User: Which surface does this minibinder cover on its target, a PqqD family protein of the HPr-rel-A system from Nitrosomonadaceae?

Target: MFWRSTDFTSLLIEEWEEEFIVFQPTSGKTHFLNKLGMQLLLELDKYHQSAYSEDQICQCLLDRFQLQSAPHFLEQVKKTLRRFEELGLVEQVKRDPVSAR

Starting binder: SPETIVLLFFHLLLQVGELESEEEVAAFMESVKGMGDKEGTELVLKAVRILFNANGLTNASDEKLDRIAEEILKAIRQQ

Structure prediction before any mutation:
């Protein structure tokens, strides 16, 4: 199961005292994201044509936050991804083989 | 940016449903723009508290919300 951001460059984003306010033009809705959620979107957009597994996303976030692996963190990442899918911020994709370059 | 802050605040106010039209939200912003700092900040703070509560952010401290309200009022005045 692989994930990617849908249209990150179209989002309007502001930070209000560690709360991230994100306007999504495609839905016309505005969302509050915490630091974990915001960083998750940033990691997915970093290589905008790539798709990431849940384990890859979790490892990227652990590295970014300088945290040790824990079962609670992976479950939190999974829940965040499913919420973001419901909001249209991320999508599931089937990762096709890509030629090594 | 001040423009993005105002736009997001505008959309959040409209989305929460306390003001029913774009005209009512615009009138609110013009009203607070013309108030003194203390009165304007207090009114924006009430709005921010409603927005945070509506989004489940009920643990935010009064000091945090006050700083947010001051930033929003500053941005409104730059428009």
């Amino acid at each position: 199961m692989f994930w990617r951001s849908t249209d990150f460059t179209s989002l309007l984003i502001e930070e209000w005292e560690e709360e991230f306010i994100v306007f999504q033009p495609t839905s016309g809705k505005t969302h509050f994201l915490n630091k974990l959620g915001m960083q998750l979107l940033l990691e997915l957009d970093k290589y905008h044509q790539s798709a990431y597994s849940e384990d890859q996303i979790c490892q990227c976030l652990l590295d970014r936050f300088q945290l040790q692996s824990a079962p609670h963190f992976l479950e939190q990442v999974k829940k965040t991804l499913r919420r973001f899918e419901e909001l249209g911020l991320v999508e599931q994709v089937k990762r096709d083989p890509v030629s090594a370059r | 940016s001040p423009e993005t802050i105002v736009l997001l605040f505008f959309h959040l106010l409209l989305q929460v449903g306390e003001l029913e039209s774009e005209e009512e939200v615009a009138a609110f912003m013009e009203s607070v723009k013309g108030m003194g700092d203390k009165e304007g900040t207090e009114l924006v703070l009430k709005a921010v508290r409603i927005l945070f509560n509506a989004n489940g952010l009920t643990n935010a401290s009064d000091e945090k919300l006050d700083r947010i309200a001051e930033e929003i009022l500053k941005a409104i005045r730059q428009q």

Reply: It covers a set of strands where the target's Leu12, Trp16, Ile21, Phe23 and Phe32 form a hydrophobic surface alongside the acidic Glu14, Glu17 and Glu19. The 79-residue binder meets them with helices 1, 3 and 4 and nearby loops. All structures and binding outcomes here come from computation, not measurement.

User: What does the mutation E71R do?

Reply: The binder's Glu71, on helix 4, has no steady contact with the target. Arginine there is predicted to boost binding. It forms a salt bridge with target Glu14 and a hydrogen bond to the backbone of Glu15, so a long, positive side chain probably suits this acidic edge better than another negative charge. This candidate becomes the best design so far.

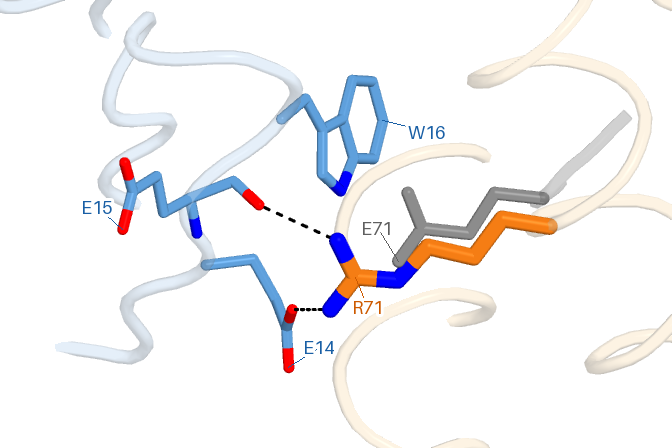
E71R near target Glu14, Glu15 and Trp16, with the old side chain gray, the new one orange and target residues blue. Here and below, any dashes link polar atoms that lie close in one sampled model; a bond that most other predictions lack is treated as absent in the text.

User: With that in place, what about R67K?

Reply: Arg67, also on helix 4, lies against target Glu17 and forms a salt bridge with it. Predicted binding is essentially unchanged. Lysine still touches Glu17 but loses the salt bridge, which suggests that this charge pair adds little. Arg67 stays.

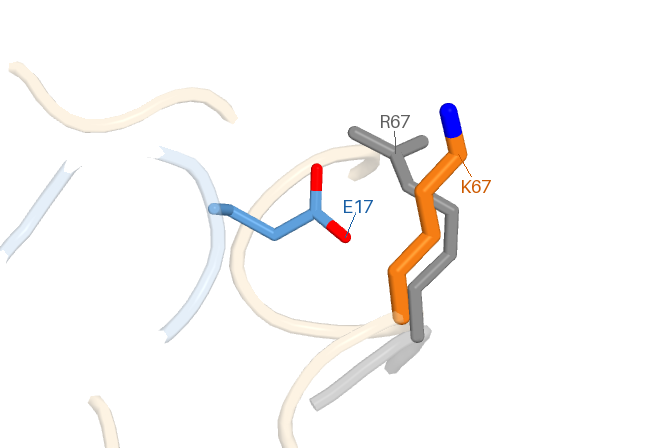
R67K beside target Glu17.

User: How does L57P fare?

Reply: Leu57 sits in a binder loop and rests on target Glu19 and Phe32. With proline, the modelled interface deteriorates. Proline reaches only Glu19, while target Trp16 trades its contact with binder Phe9 for one with Leu8. Less cover for the Phe32 ring is a likely cause, though proline also restricts the backbone. Leu57 is kept.

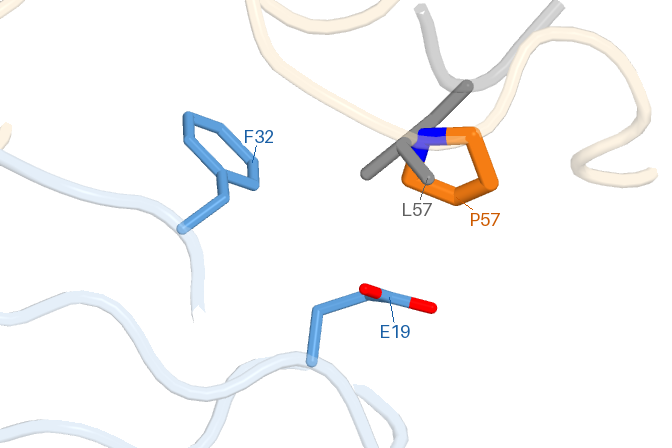
L57P with target Glu19 and Phe32.

User: And I5L, on helix 1?

Reply: The binder's Ile5 leans on target Glu14. Leucine is predicted to diminish binding, so it is not carried forward. It touches target Trp16 instead of Glu14, and binder Phe52 also picks up Trp16. Contact with Glu14 may be worth more at this position than extra packing against the tryptophan.

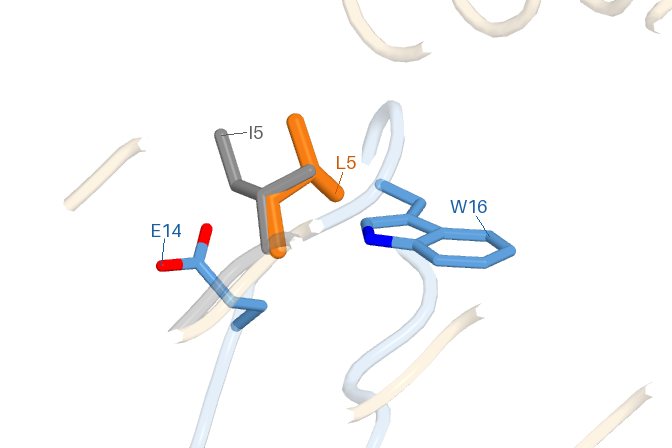
I5L with target Glu14 and Trp16.

User: What happens with I5V+L8N?

Reply: Ile5 touches target Glu14, and Leu8, a turn further along helix 1, nestles among target Glu14, Ile21 and Phe23. Predicted binding is sharply reduced, and the candidate is dropped. Val5 only grazes Glu14 and Trp16. Asn8 hydrogen-bonds to Glu14 and touches Trp16 and Ile21, but not Phe23. A polar amide on a hydrophobic patch is plausibly costly, although the shorter valine may share the blame.

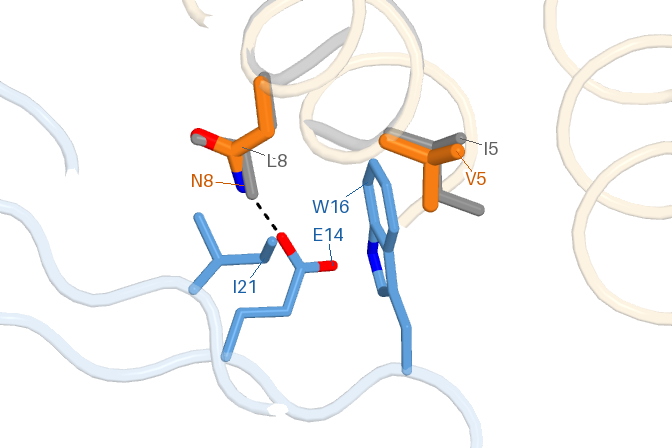
I5V+L8N with target Glu14, Trp16 and Ile21, the old binder laid onto the new pose.

User: What does F52N do?

Reply: Phe52, on helix 3, presses against target Glu19 and Phe32. The modelled interface deteriorates greatly. Asparagine holds on to Phe32 alone, and the binder shifts. Its Phe9 and Leu12 leave target Trp16, and that leucine also leaves Ile21, while new contacts form with Trp16 and Thr30. The large ring seems to help seat the whole binder, and it stays.

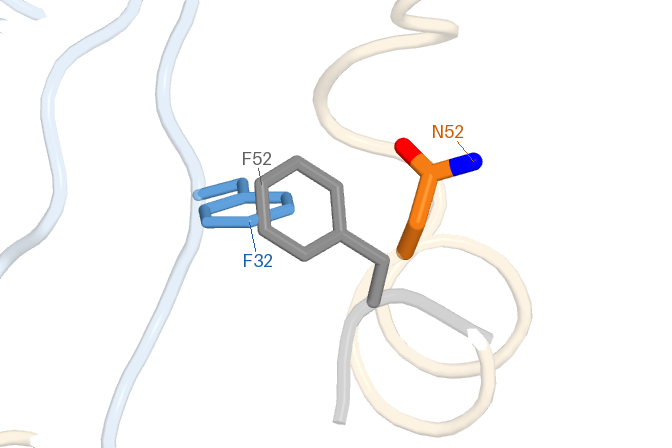
F52N with target Phe32, the old binder laid onto the new pose.

User: How about L7F?

Reply: Leu7, on helix 1, touches the target's Leu12. Predicted binding is improved with phenylalanine, which spans target Leu12 and Phe23, while binder His11 gives up its packing on Phe23. The broader ring probably covers this hydrophobic pair more fully. L7F joins E71R in the best design so far.

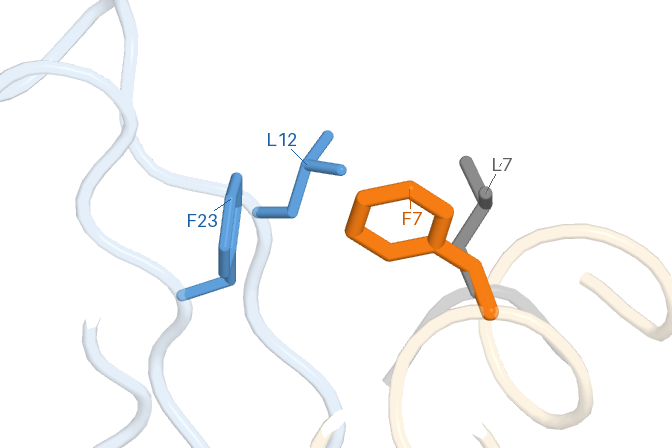
L7F with target Leu12 and Phe23.

User: What comes of L57N+K64R?

Reply: Binder Leu57 covers target Glu19 and Phe32. Lys64, on helix 4, lies along target Glu17, hydrogen-bonds to its backbone and forms a salt bridge with Glu19. The pair is predicted to diminish binding and is set aside. Asn57 hydrogen-bonds to Glu19 but leaves Phe32, Arg64 keeps only the packing against Glu17, and binder Phe9 loses target Trp16. Either the lost hydrophobic cover or the lost lysine bonds could be responsible.

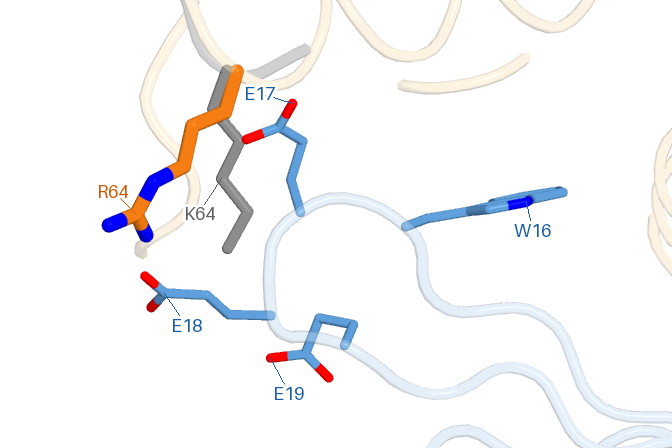
K64R with target Trp16, Glu17, Glu18 and Glu19.

User: And L19K?

Reply: The binder's Leu19 lies in a loop, with no lasting target contact. Predicted binding is about the same. Lysine finds no partner either, so a positive charge apparently does little this far from the target's acidic residues. Leu19 remains.

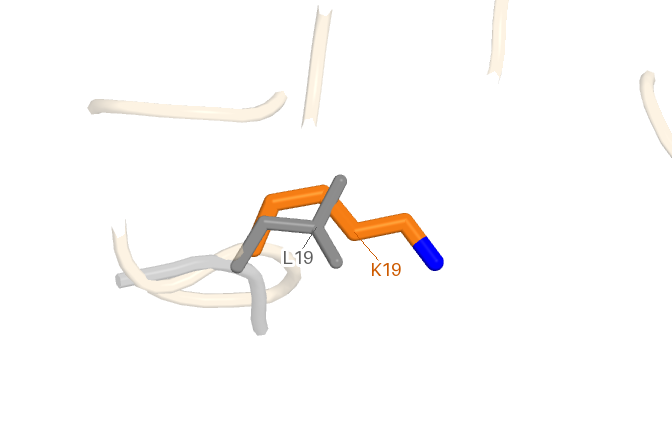
L19K, with no target residue close enough to be drawn.

User: What about I5T+E20D?

Reply: Ile5 rests against target Glu14, whereas Glu20, in a binder loop, has no steady contact. The modelled interface improves. Thr5 hydrogen-bonds to Glu14, and Asp20 stays out of the interface. New packing also joins binder Thr4 to target Leu12, Leu8 to Trp16, and Arg71 to Glu14. Threonine is the likelier contributor, since it keeps isoleucine's branching and offers the carboxylate a hydroxyl, but no candidate separates the mutations. Both enter the best design so far.

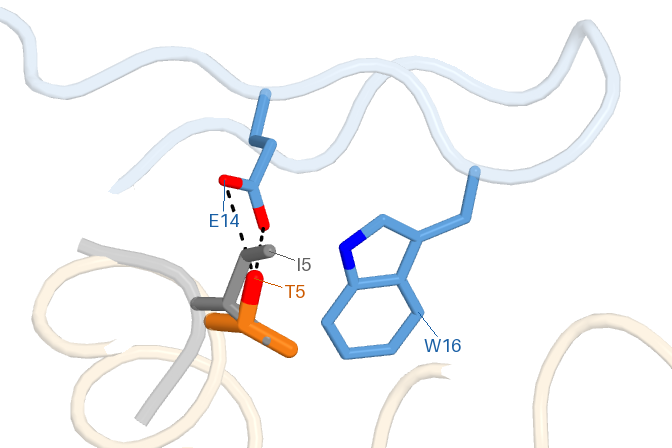
I5T with target Glu14 and Trp16.

User: How does L8I+R71W compare with that?

Reply: Leu8 now touches target Glu14, Trp16, Ile21 and Phe23, and Arg71 pairs with Glu14 and bonds to the Glu15 backbone. Predicted binding is reduced, so neither mutation is kept. Ile8 misses Phe23, and Trp71 merely brushes Trp16, with none of arginine's polar bonds. Binder Thr5 gains Trp16, but Thr4 loses target Leu12 and Leu57 loses Glu19. Both the missing charge and the altered branching may matter.

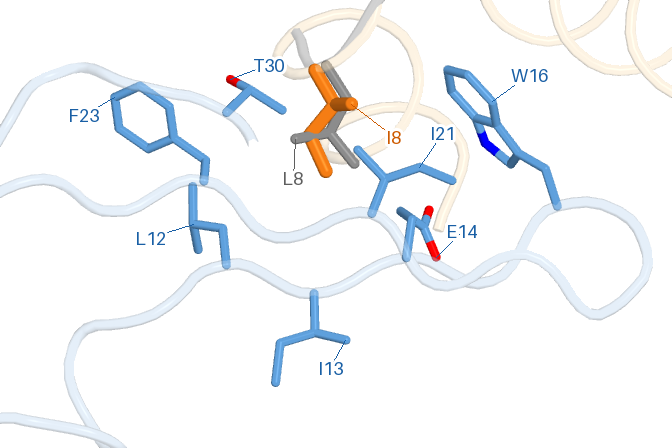
L8I with target Leu12, Ile13, Glu14, Trp16, Ile21, Phe23 and Thr30.

User: What does L8W do on its own?

Reply: It replaces the same leucine, set among target Glu14, Trp16, Ile21 and Phe23, and is predicted to diminish binding greatly. The new ring loses Trp16 and reaches target Thr30, to which binder His11 now hydrogen-bonds. Binder Ser1 and Thr4 lose their hold on the target, suggesting that the bulk pushes the start of helix 1 away. Leu8 stays.

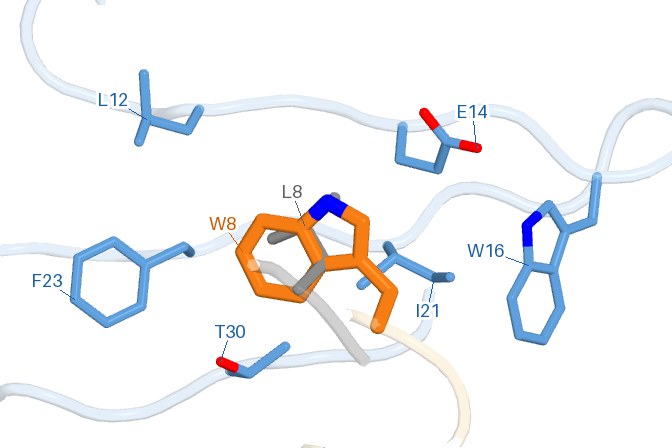
L8W with target Leu12, Glu14, Trp16, Ile21, Phe23 and Thr30.

User: And L8V+F9L?

Reply: Leu8 has those same partners, while its neighbour Phe9 by now only skims target Trp16. The modelled interface deteriorates, and the candidate is discarded. Val8 falls short of target Phe23, Leu9 remains marginal, and binder Ser1 and Thr4 again lose their contacts. Valine may be too small to fill the site, though an effect of F9L cannot be excluded.

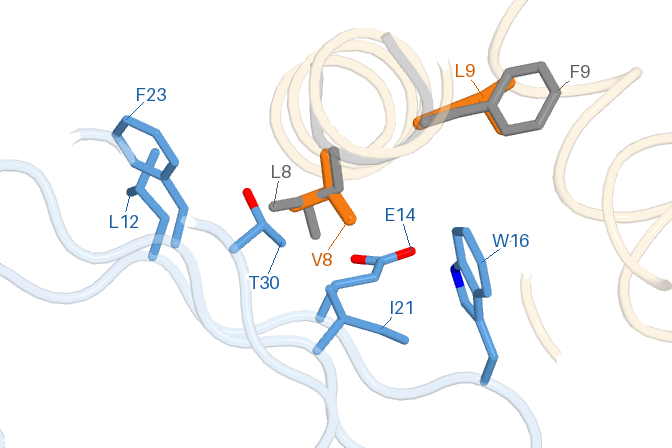
L8V+F9L with target Leu12, Glu14, Trp16, Ile21, Phe23 and Thr30.

User: What is the effect of H11N?

Reply: His11, on helix 1, makes only glancing contact with target Phe23 and Thr30. Predicted binding holds level. Asparagine touches them just as lightly, and binder Gln15 gains contact with target Lys29. The position looks peripheral, and His11 is retained.

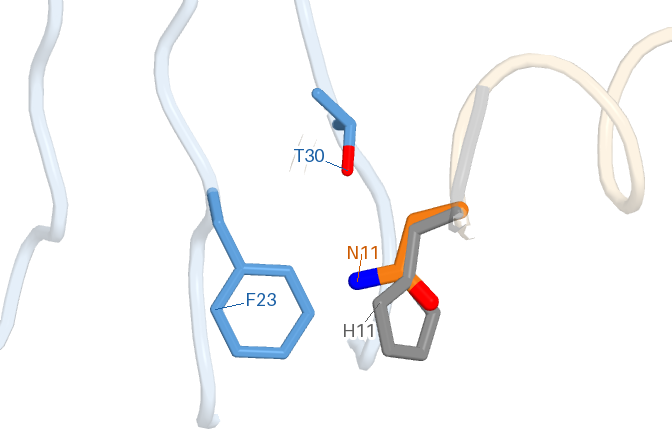
H11N with target Phe23 and Thr30.

User: How does T4Y fare?

Reply: Thr4, early in helix 1, sits against target Leu12 and Glu14. The modelled interface is about as good with tyrosine, which touches only Leu12. Binder Leu8 gains that leucine too, and His11 engages target Phe23 and the Gly28 backbone, but Arg71 loses its packing against Glu14. Gains and losses may cancel. Thr4 stays.

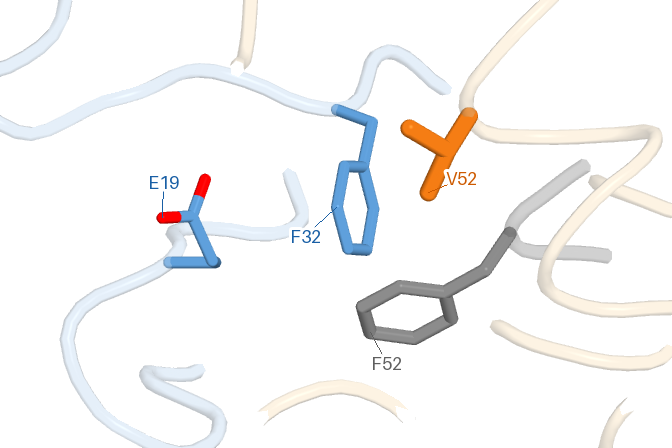
F52V with target Glu19 and Phe32.

User: What about F52V+R67Y?

Reply: Binder Phe52 lies on target Glu19 and Phe32, and Arg67 pairs with target Glu17. Predicted binding is greatly reduced, and both residues are kept as they were. No reliable binding arrangement emerges, so contacts cannot explain the result. Losing the Phe52 ring is a reasonable suspect given F52N, but tyrosine at 67 is never examined alone.

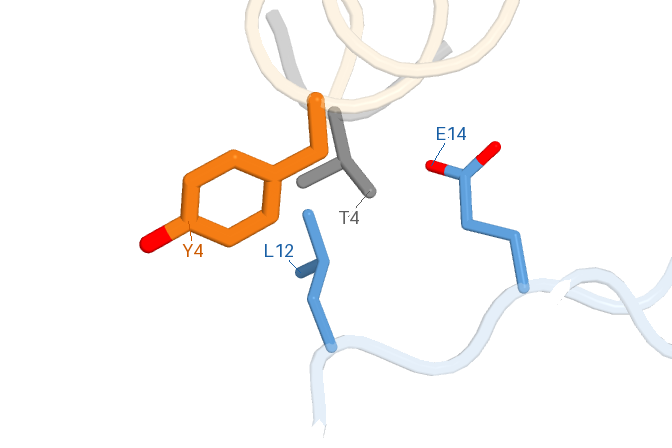
T4Y with target Leu12 and Glu14.

User: What does R71Y do?

Reply: Arg71 lies against target Glu14, forms a salt bridge with it and hydrogen-bonds to the Glu15 backbone. Tyrosine is predicted to diminish binding. It settles on target Trp16 instead, binder Thr5 moves its hydrogen bond from Glu14 to Trp16, and Leu8 loses Trp16. As with the candidate carrying Trp71, an aromatic ring seems a poor substitute for a positive charge on this acidic edge. Arg71 stays.

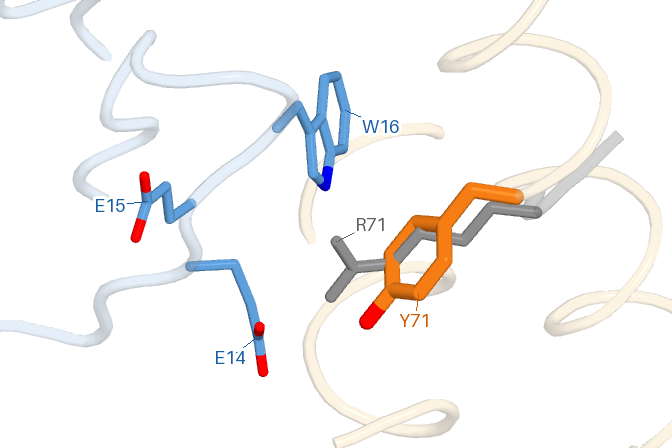
R71Y with target Glu14, Glu15 and Trp16.

User: And L57I?

Reply: Leu57 rests on target Glu19 and Phe32. Predicted binding is effectively unchanged, so leucine remains. Isoleucine keeps both contacts, unlike proline or asparagine, which supports the idea that covering Phe32 is what counts here. Elsewhere, binder His11 gains target Phe23, Gly28 and Lys29, while Leu8 loses Phe23.

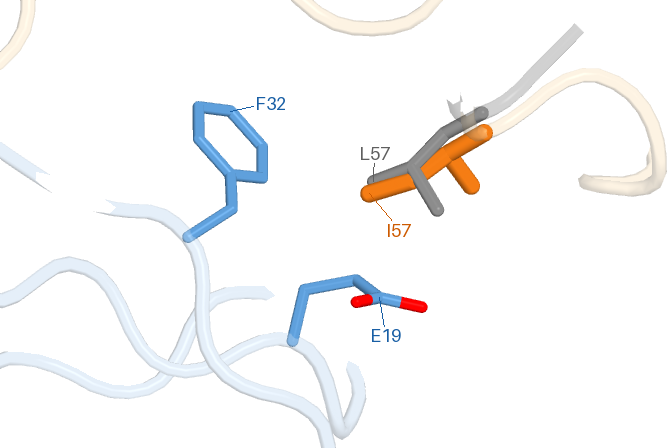
L57I with target Glu19 and Phe32.

User: Which design is best overall?

Reply: It is the one carrying I5T+L7F+E20D+E71R. Its predicted binding is greatly improved over the start, and its interface is modelled with confidence.

Final binder: SPETTVFLFFHLLLQVGELDSEEEVAAFMESVKGMGDKEGTELVLKAVRILFNANGLTNASDEKLDRIAERILKAIRQQ

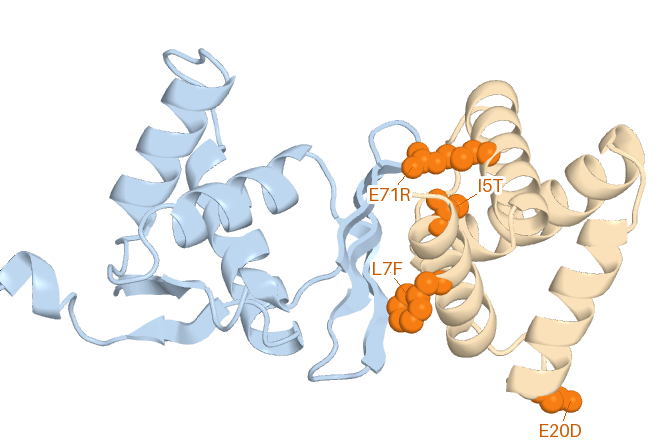
The whole final complex, with the target pale blue, the binder pale orange and side chains that differ from the start as orange spheres.

User: What does this target want from a binder?

Reply: The predictions favor well-fitted hydrophobic side chains over the strands. On the binder, that means leucine at 8 among target Trp16, Ile21 and Phe23, phenylalanine at 7 across target Leu12 and Phe23, and phenylalanine at 52 with leucine or isoleucine at 57 over target Glu19 and Phe32. Binder Leu12, Ile68 and Ile72 also cover Trp16, though no candidate varies them.

Along the acidic edge, they favor positive charges and hydrogen-bond donors within reach of a partner: arginine at 71 and probably threonine at 5 for target Glu14, and possibly lysine at 64 for Glu17 and Glu19. Binder positions 4, 11, 19 and 67 each tolerate the single mutation examined, without gain.

The predictions argue against removing the ring at 52, placing tryptophan at 8, or using proline at 57, leucine at 5 or an aromatic residue at 71. Smaller, polar or differently branched residues at 8 also look unfavorable, although that evidence comes only from paired mutations.